The target was a terminase.

Target sequence: MDIAPPPPPPKAPSGLGTAGRKLWRAIVVDLDLGPHEELLLTQACRTADILDKLNLEARDADLTVVNSRGDRVANPLLTEQRLQNIVLARLLASLRLPEGVDEDDRMSRPQRRGAARGAYNARRMP

Starting binder sequence: HRRRWSGKRREKVILKILNILMEIADGGNYEKAKTPEEAIEMLKKISPDDMKDIIDYFEKVLKQ

Computed backbone of the complex, before any changes:
């Protein structure tokens, strides 16, 4: 084998901004993703770009704004910012980092099935 | 043995992600963290409420 060097990382989806492209490369350079994980990463990268814009706008934003009816209401930028952080957290969790690196060759030790499999030191971690 | 080999690559990727998240949160005026734990502490200082779910996720991931 001496198999050829690893294939190049998958190309980033079109339309990503700076934050999205950085996130894409941070993951795909070091991890191999299956097709469903690439879809999840695409959404995470788009969410990162949205957050980049929201965070920039939110820095100078008032906590409340006057809507078209003249009422003072919570600034929807701040609400959206918080929601997008939650979305990003869920998307990253769905990728199950470090799924690109398997615990290959790790033979499962005899699992403790019913606690009384005997007092083996093999269950101890050195 | 799955000792440090898998964990080392995992930490590398986590650190890259956390530094990107700090750049998004702080606009790039931060010193890049050198460990995932340092990055988490910096995120807690920048935006503890807005990024709580992300911070909680990565703290869990680092504990395995």
């Amino acid at each position: 084998m001496d198999i050829a060097p690893p294939p190049p990382p998958p190309k980033a989806p079109s339309g990503l901004g700076t934050a999205g492209r950085k996130l894409w490369r941070a993951i795909v350079v070091d991890l191999d993703l299956g097709p469903h994980e690439e879809l999840l990463l695409t959404q995470a990268c788009r969410t990162a770009d949205i957050l980049d814009k929201l965070n920039l706008e939110a820095r100078d934003a008032d906590l409340t704004v006057v809507n078209s009816r003249g009422d003072r209401v919570a600034n929807p930028l701040l609400t959206e910012q918080r929601l997008q952080n939650i979305v990003l957290a869920r998307l990253l969790a769905s990728l199950r980092l470090p799924e690109g690196v398997d615990e290959d060759d790790r033979m499962s030790r005899p699992q403790r099935r019913g606690a009384a499999r005997g007092a083996y030191n093999a269950r101890r971690m050195p | 043995h799955r000792r440090r080999w898998s964990g080392k690559r995992r930490e590398k990727v986590i650190l890259k992600i956390l530094n990107i998240l700090m750049e998004i949160a702080d606009g790039g005026n931060y010193e890049k963290a050198k460990t995932p734990e340092e990055a988490i502490e910096m995120l807690k200082k920048i935006s503890p409420d807005d990024m709580k779910d992300i911070i909680d996720y990565f703290e869990k991931v680092l504990k395995q």

All structures were predicted, and every binding outcome was inferred from them rather than measured.

The first trial made Ile54Leu, and the variant was predicted to associate about as readily as the starting binder. In the binder's third helix, Ile54 had rested against target Leu88 and Ala89, whereas leucine met Ala89, Leu92 and Ala93. This nonpolar patch apparently accepted either isomer. The starting sequence remained the working design.

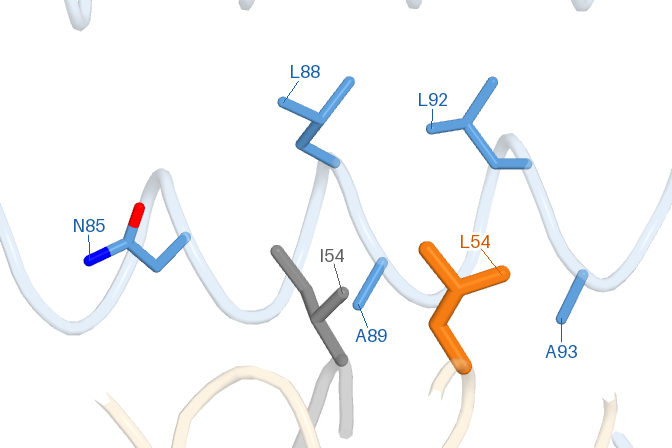
Ile54Leu, with the old side chain in gray, the new one in orange, and target Asn85, Leu88, Ala89, Leu92 and Ala93 in blue. Only one of the repeated predictions is pictured each time, with dashes for its possible hydrogen bonds; only those that persist from model to model count as bonds in the text.

Trial 2 examined Ser6Thr/Asp26Ser/Phe58Tyr, and the prediction was essentially unchanged binding. Binder positions 6 and 26 lost only marginal contacts. Phe58 had touched target Leu92, while tyrosine, with its added hydroxyl, lay against Leu97 and hydrogen-bonded to its backbone. The binder shifted, however, and its Lys12 lost a salt bridge to target Asp30. Gains and losses may have cancelled, and the mutations were not kept.

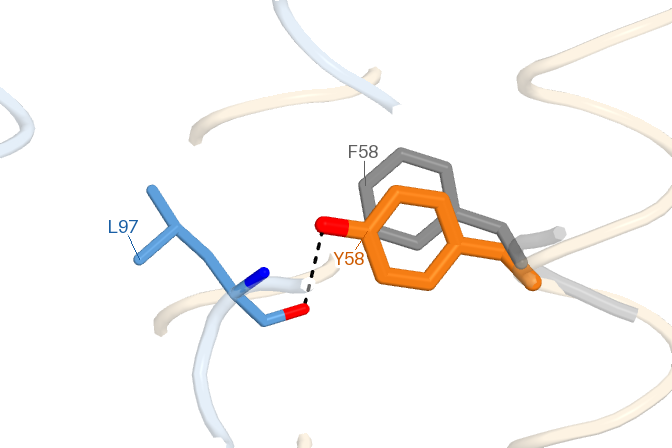
Phe58Tyr beside target Leu97, with the old binder superimposed on the new pose.

After Arg10Glu in trial 3, the modelled binder likely bound more loosely. Arg10, in its first helix, had leaned on Pro98 in a target loop. Glutamate found no lasting partner and the binder moved, perhaps because a shorter, acidic side chain covered the proline ring poorly. Arg10 was retained.

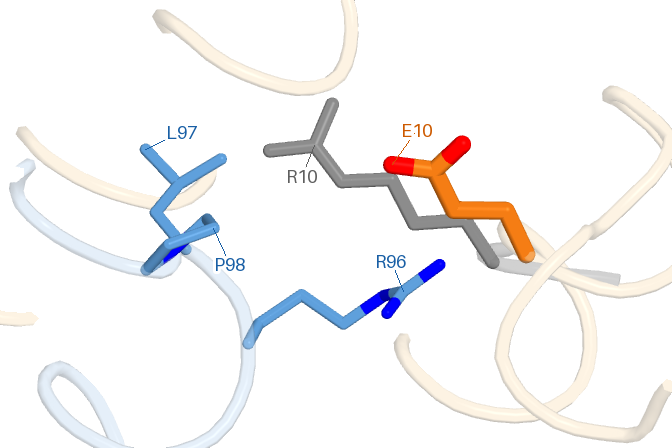
Arg10Glu with target Arg96, Leu97 and Pro98.

With Lys12Asn/Ile20Asp/Gly27Tyr in trial 4, binding was expected to fall far below that of the working design. No reliable arrangement of the complex emerged. Previously, binder Lys12 had paired with target Asp30, Ile20 had fitted against target Lys22 and Leu23, and Gly27 had only grazed the surface. Burying a charge in place of Ile20 was plausibly costly, but the trial did not separate the mutations, and all were discarded.

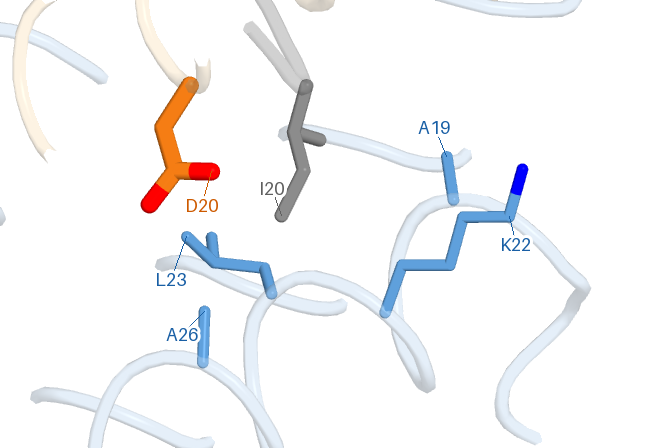
Ile20Asp, superimposed on the earlier design's pose, with target Ala19, Lys22, Leu23 and Ala26.

When Lys16Tyr was made in trial 5, recognition of the target was predicted to deteriorate severely. From the binder's first helix, Lys16 had touched target Ala26 and formed a salt bridge with Asp30. The variant could not be placed with confidence, suggesting that a bulky, neutral ring was no substitute for a flexible chain with a positive tip. Lysine stayed.

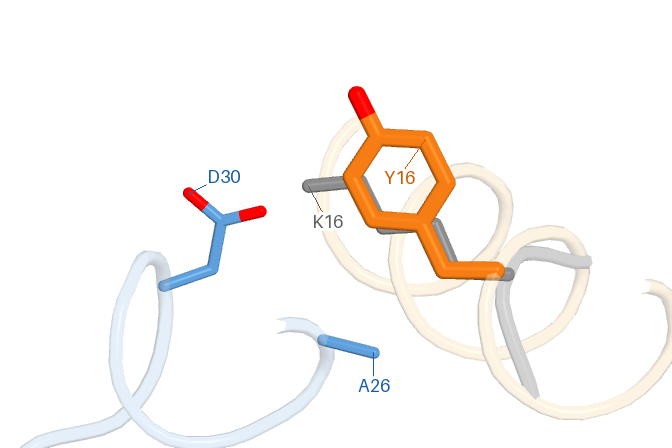
Lys16Tyr with target Ala26 and Asp30.

The Arg2Tyr/Trp5Ala/Ser6Pro variant of trial 6 was predicted to associate more readily, and it became the working design. Of these residues near the binder's N-terminus, only Ser6 had even brushed the target, and none of the replacements held a contact. Farther away, binder Asp53 settled against target Ala89. Proline may have suited the start of the first helix, but the contacts offered no clear explanation.

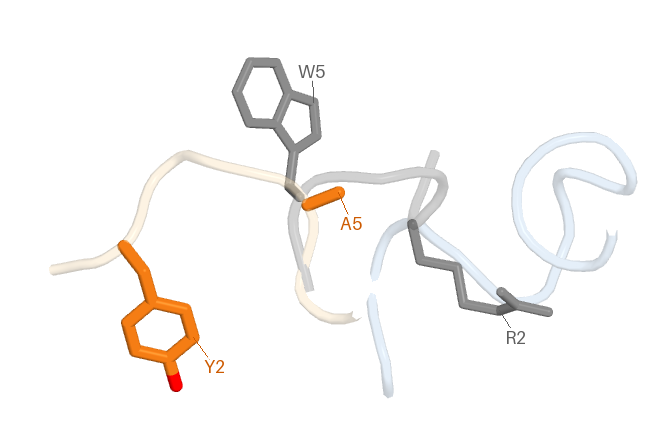
Arg2Tyr and Trp5Ala, with the old binder superimposed on the new pose and no target residue near enough to show.

Trial 7 examined Tyr57Gln, and the prediction was greatly reduced binding. In the working design, Tyr57 of the third helix lay against target Arg96 and hydrogen-bonded to its backbone. Glutamine scarcely reached target Ala93, and the binder repositioned. Although glutamine can form hydrogen bonds, it probably lacked the reach and broad surface of the aromatic residue. The mutation was rejected.

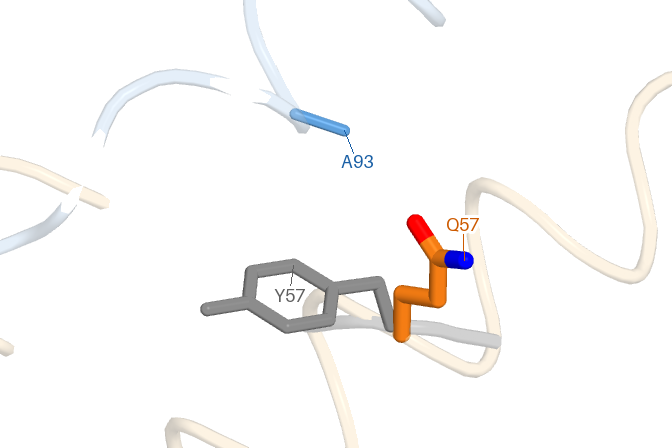
Tyr57Gln near target Ala93, with the old binder superimposed on the new pose.

After Ile54Met in trial 8, the binder was predicted to hold more loosely. Ile54 had by now spanned target Ala89, Leu92 and Ala93, and methionine gave up Ala93. The binder shifted, and its Tyr57 lost the hydrogen bond to target Arg96. Since leucine had been tolerated earlier, the patch seemed to prefer a branched hydrophobic side chain to a long, flexible one. Isoleucine was kept.

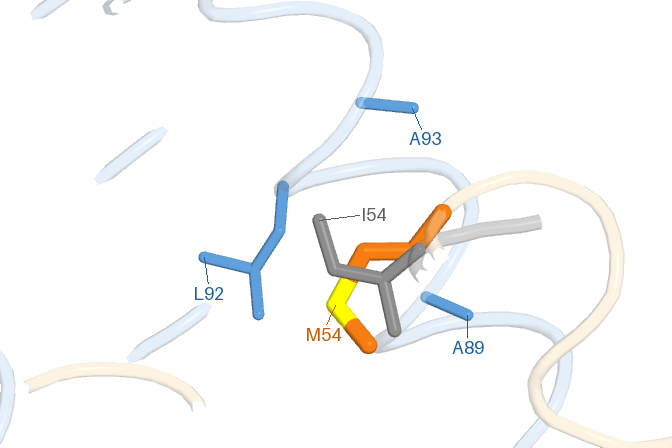
Ile54Met with target Ala89, Leu92 and Ala93.

With Ile24Val in trial 9, binding was expected to increase. Late in the binder's first helix, Ile24 had contacted target Ala19, Ala48 and Leu51. Valine retained only Leu51, along with the backbone hydrogen bond to target Asn55. Meanwhile, the backbone of binder Ala25 gained a hydrogen bond to target Asn85, while binder Asp50 lost its own and gained contact with target Ile86. The smaller side chain may have let the helix end seat more comfortably. Val24 joined the working design.

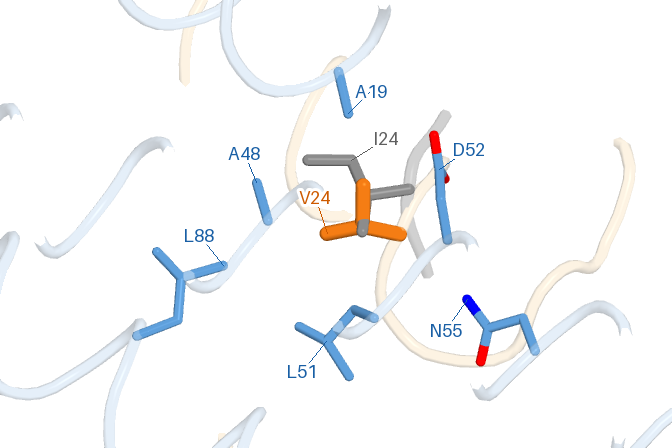
Ile24Val among target Ala19, Ala48, Leu51, Asp52, Asn55 and Leu88.

When Tyr2Arg was made in trial 10, predicted recognition continued much as before. Neither residue at this binder loop position engaged the target steadily. Because the mutation undid part of trial 6, it suggested that the earlier gain owed more to Ala5, Pro6 or both. The working design kept Tyr2.

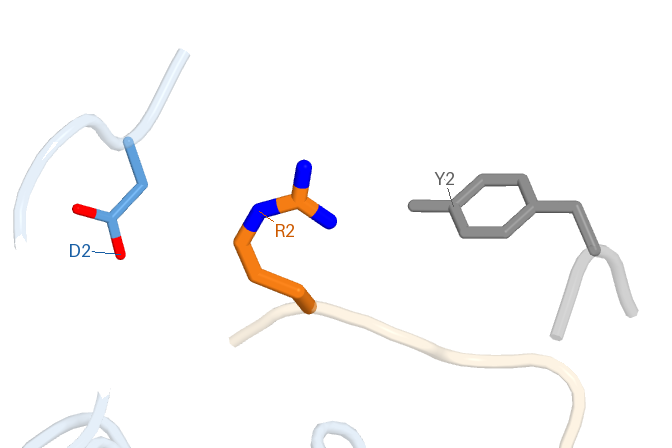
Tyr2Arg near target Asp2, with the old binder superimposed on the new pose.

The Arg10Leu variant of trial 11 was predicted to associate less readily. Leucine still touched target Pro98, but binder Ile14 lost contact with that proline, and binder Tyr57 with target Leu97. As both glutamate and leucine had fallen short, arginine's length or charge seemed to help position the binder against this loop. Arg10 again stayed.

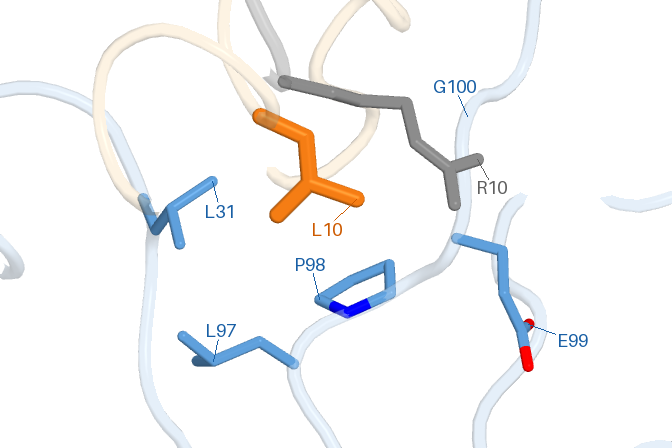
Arg10Leu with target Leu31, Leu97, Pro98, Glu99 and Gly100.

Trial 12 examined Gly7Arg, and the computed effect on binding was negligible. The binder moved, but neither residue at this early position in its first helix made a persistent target contact, so the added charge presumably had little to act on. The mutation was not carried forward.

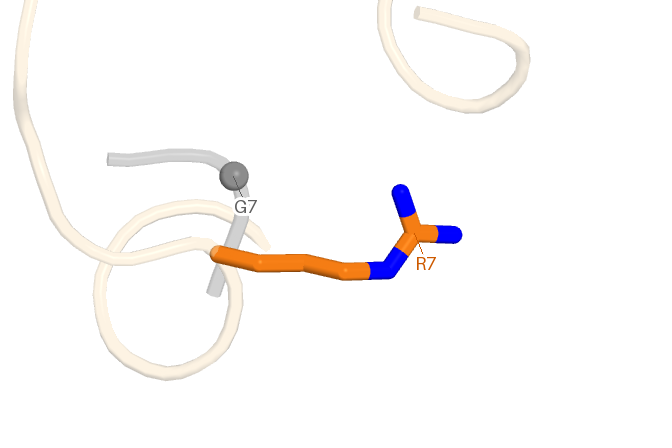
Gly7Arg, with no target residue near enough to show.

After Arg10Leu/Val13Leu/Ile20Val in trial 13, the modelled binder likely bound far more loosely. Along its first helix, Leu10 touched target Pro98 and Val101, position 13 exchanged target Asp30 for Ile27 and Leu31, and Val20 preserved contact with target Lys22 and Leu23. Yet the binder shifted, breaking the hydrogen bonds from its Ala25 and Tyr57. The new hydrophobic contacts apparently did not compensate. Arg10Leu had been unfavorable alone, but the shares of the other mutations remained unknown, and the set was dropped.

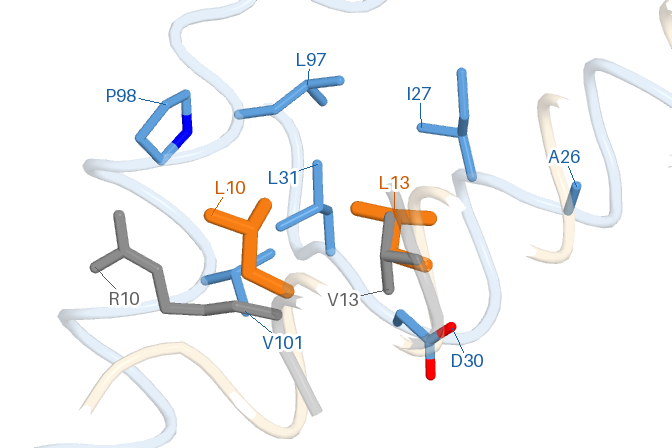
Val13Leu and Arg10Leu with target Ile27, Asp30, Leu31, Pro98 and Val101.

With Arg4Lys in trial 14, binding was expected to stay about level. The exchange conserved a positive charge in the binder's N-terminal loop, and neither side chain had a stable partner on the target. The working design was unchanged.

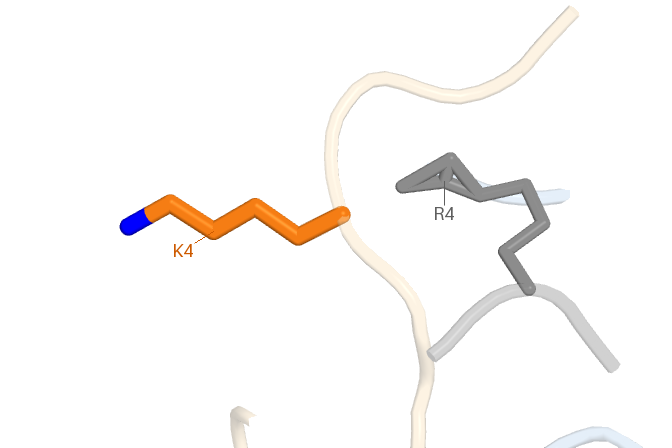
Arg4Lys, with the old binder superimposed on the new pose and no target residue close enough to appear.

When Ala5Met/Arg10Leu/Tyr57Gln was made in trial 15, recognition was predicted to deteriorate sharply. Unlike alanine, binder Met5 reached target Pro98 and formed backbone hydrogen bonds with Glu99 and Val101, while binder Leu10 met target Pro98 and Gly100. Gln57, however, surrendered tyrosine's hold on target Arg96 and Leu97, and the binder moved. The new loop contacts seemed unable to offset two mutations already unfavorable on their own, and none of the three was kept.

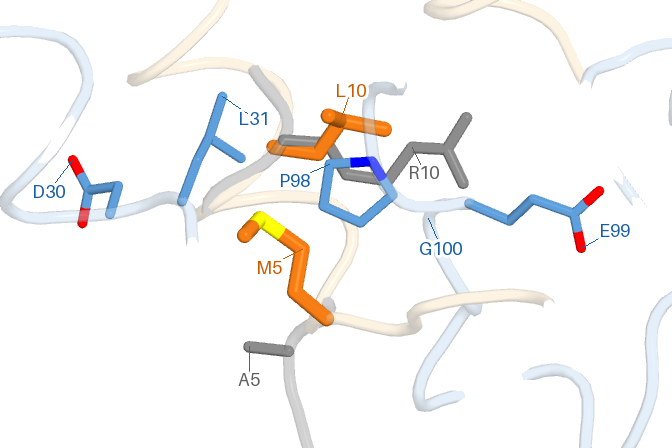
Ala5Met and Arg10Leu with target Asp30, Leu31, Pro98, Glu99 and Gly100, the old binder superimposed on the new pose.

The Asp53Ala variant of trial 16 was predicted to associate far less readily. In the binder's third helix, Asp53 had rested on target Ala89 and Arg90 and formed a salt bridge with the arginine. Alanine touched the same residues but could not pair with the charge, which pointed to the carboxylate as the important feature. Binder Ala25 also lost its hydrogen bond to target Asn85. Aspartate was retained.

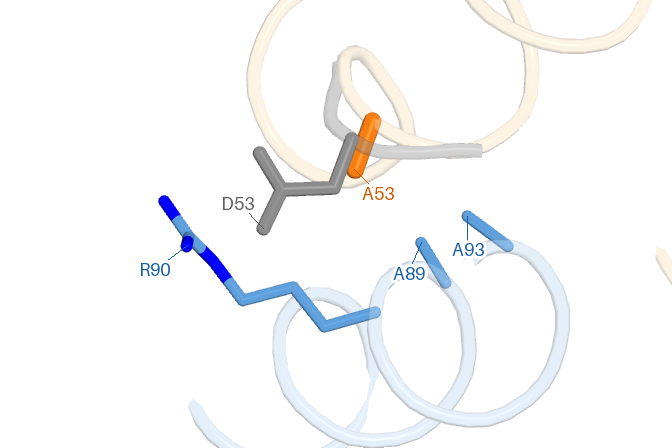
Asp53Ala with target Ala89, Arg90 and Ala93.

Trial 17 examined Tyr57Gln alone again, now in the presence of Val24, and the prediction was much weaker binding. Contacts with target Arg96 and Leu97 gave way to a glancing touch on Ala93, and binder Arg10 and Ile14 slipped off target Pro98. The tyrosine thus appeared to anchor the binder on this loop in both backgrounds, and it stayed.

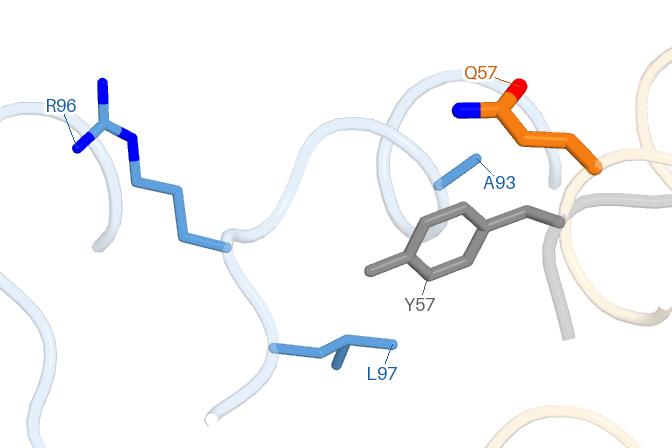
Tyr57Gln with target Ala93, Arg96 and Leu97.

After Glu23His/Tyr57Gln/Val61Leu in trial 18, the binder was expected to hold far more loosely. Replacing its Glu23 removed a salt bridge to target Lys22. In the shifted complex, Gln57 hydrogen-bonded to the backbone of target Ala93 instead of Arg96, and Leu61 lay against target Leu97, whereas valine had only skimmed Pro98. Losing the tyrosine could have sufficed to explain the decline, so the cost of the broken salt bridge was uncertain. The mutations were discarded.

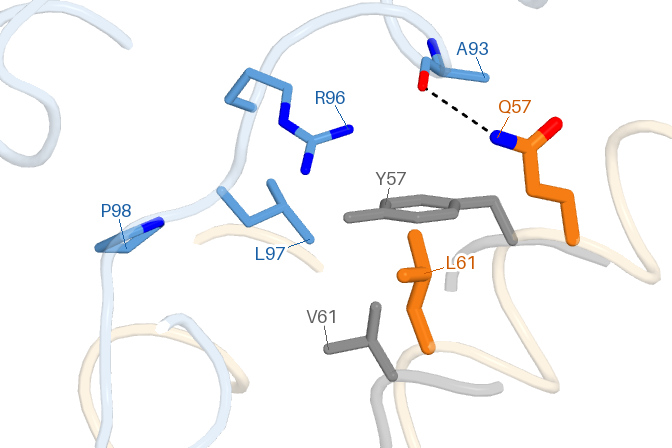
Tyr57Gln and Val61Leu with target Ala93, Arg96, Leu97 and Pro98.

With Arg3Met in trial 19, binding was expected to decrease greatly. Arg3, in the binder's N-terminal loop, had lain against target Glu103, while methionine made no lasting contact and the binder changed position. Attraction between the opposite charges may have mattered, although no salt bridge had been modelled. Arginine was kept.

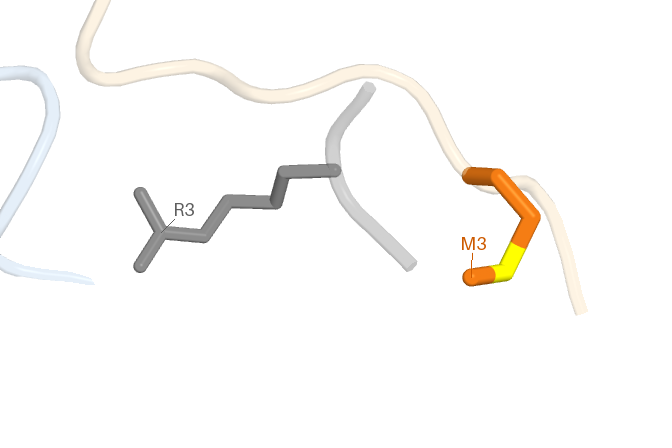
Arg3Met, with the old binder superimposed on the new pose and no target residue near enough to show.

The best design overall therefore carried Arg2Tyr/Trp5Ala/Ser6Pro/Ile24Val. It was predicted to bind far better than the starting binder, and its interface was modelled with confidence.

Final binder sequence: HYRRAPGKRREKVILKILNILMEVADGGNYEKAKTPEEAIEMLKKISPDDMKDIIDYFEKVLKQ

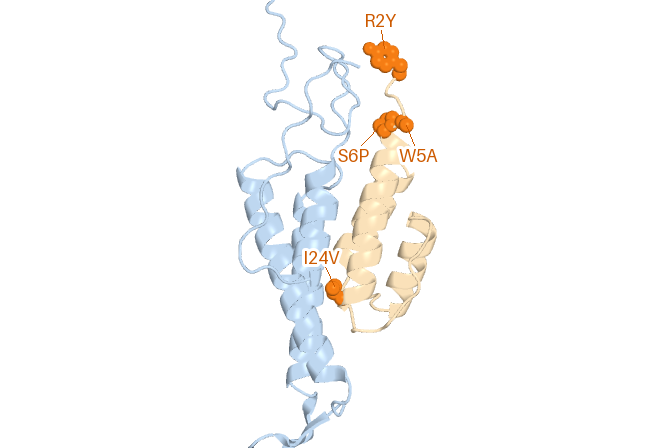
The final complex, with the target in pale blue, the binder in pale orange, and the side chains changed by Arg2Tyr/Trp5Ala/Ser6Pro/Ile24Val as orange spheres.

Taken together, the predictions favored a binder that covered the target's helices with aliphatic side chains of suitable size. Valine was preferred to isoleucine at binder position 24, against target Leu51, and isoleucine or leucine suited position 54, against target Ala89, Leu92 and Ala93. Binder Ile17, Ile20 and Leu21 extended this surface, though none was tested alone. Around it, the models favored complementary charges: binder Lys16 for target Asp30, Asp53 for target Arg90, and Arg3 near target Glu103. Salt bridges from binder Glu23 and Asp50 to target Lys22 and Arg82, respectively, were present but of less certain value.

At the target loop from Arg96 to Pro98, the predictions favored binder Tyr57, which supplied both an aromatic surface and a hydrogen bond, together with the long side chain of Arg10. Ala5 and Pro6 were best kept together, while binder positions 2, 4 and 7 tolerated the substitutions tried. The changes to avoid for predicted binding were glutamine at 57, methionine at 54, and loss of the existing charge at 3, 10, 16 or 53. Extra contacts elsewhere did not rescue variants that gave up the tyrosine's hold on the loop.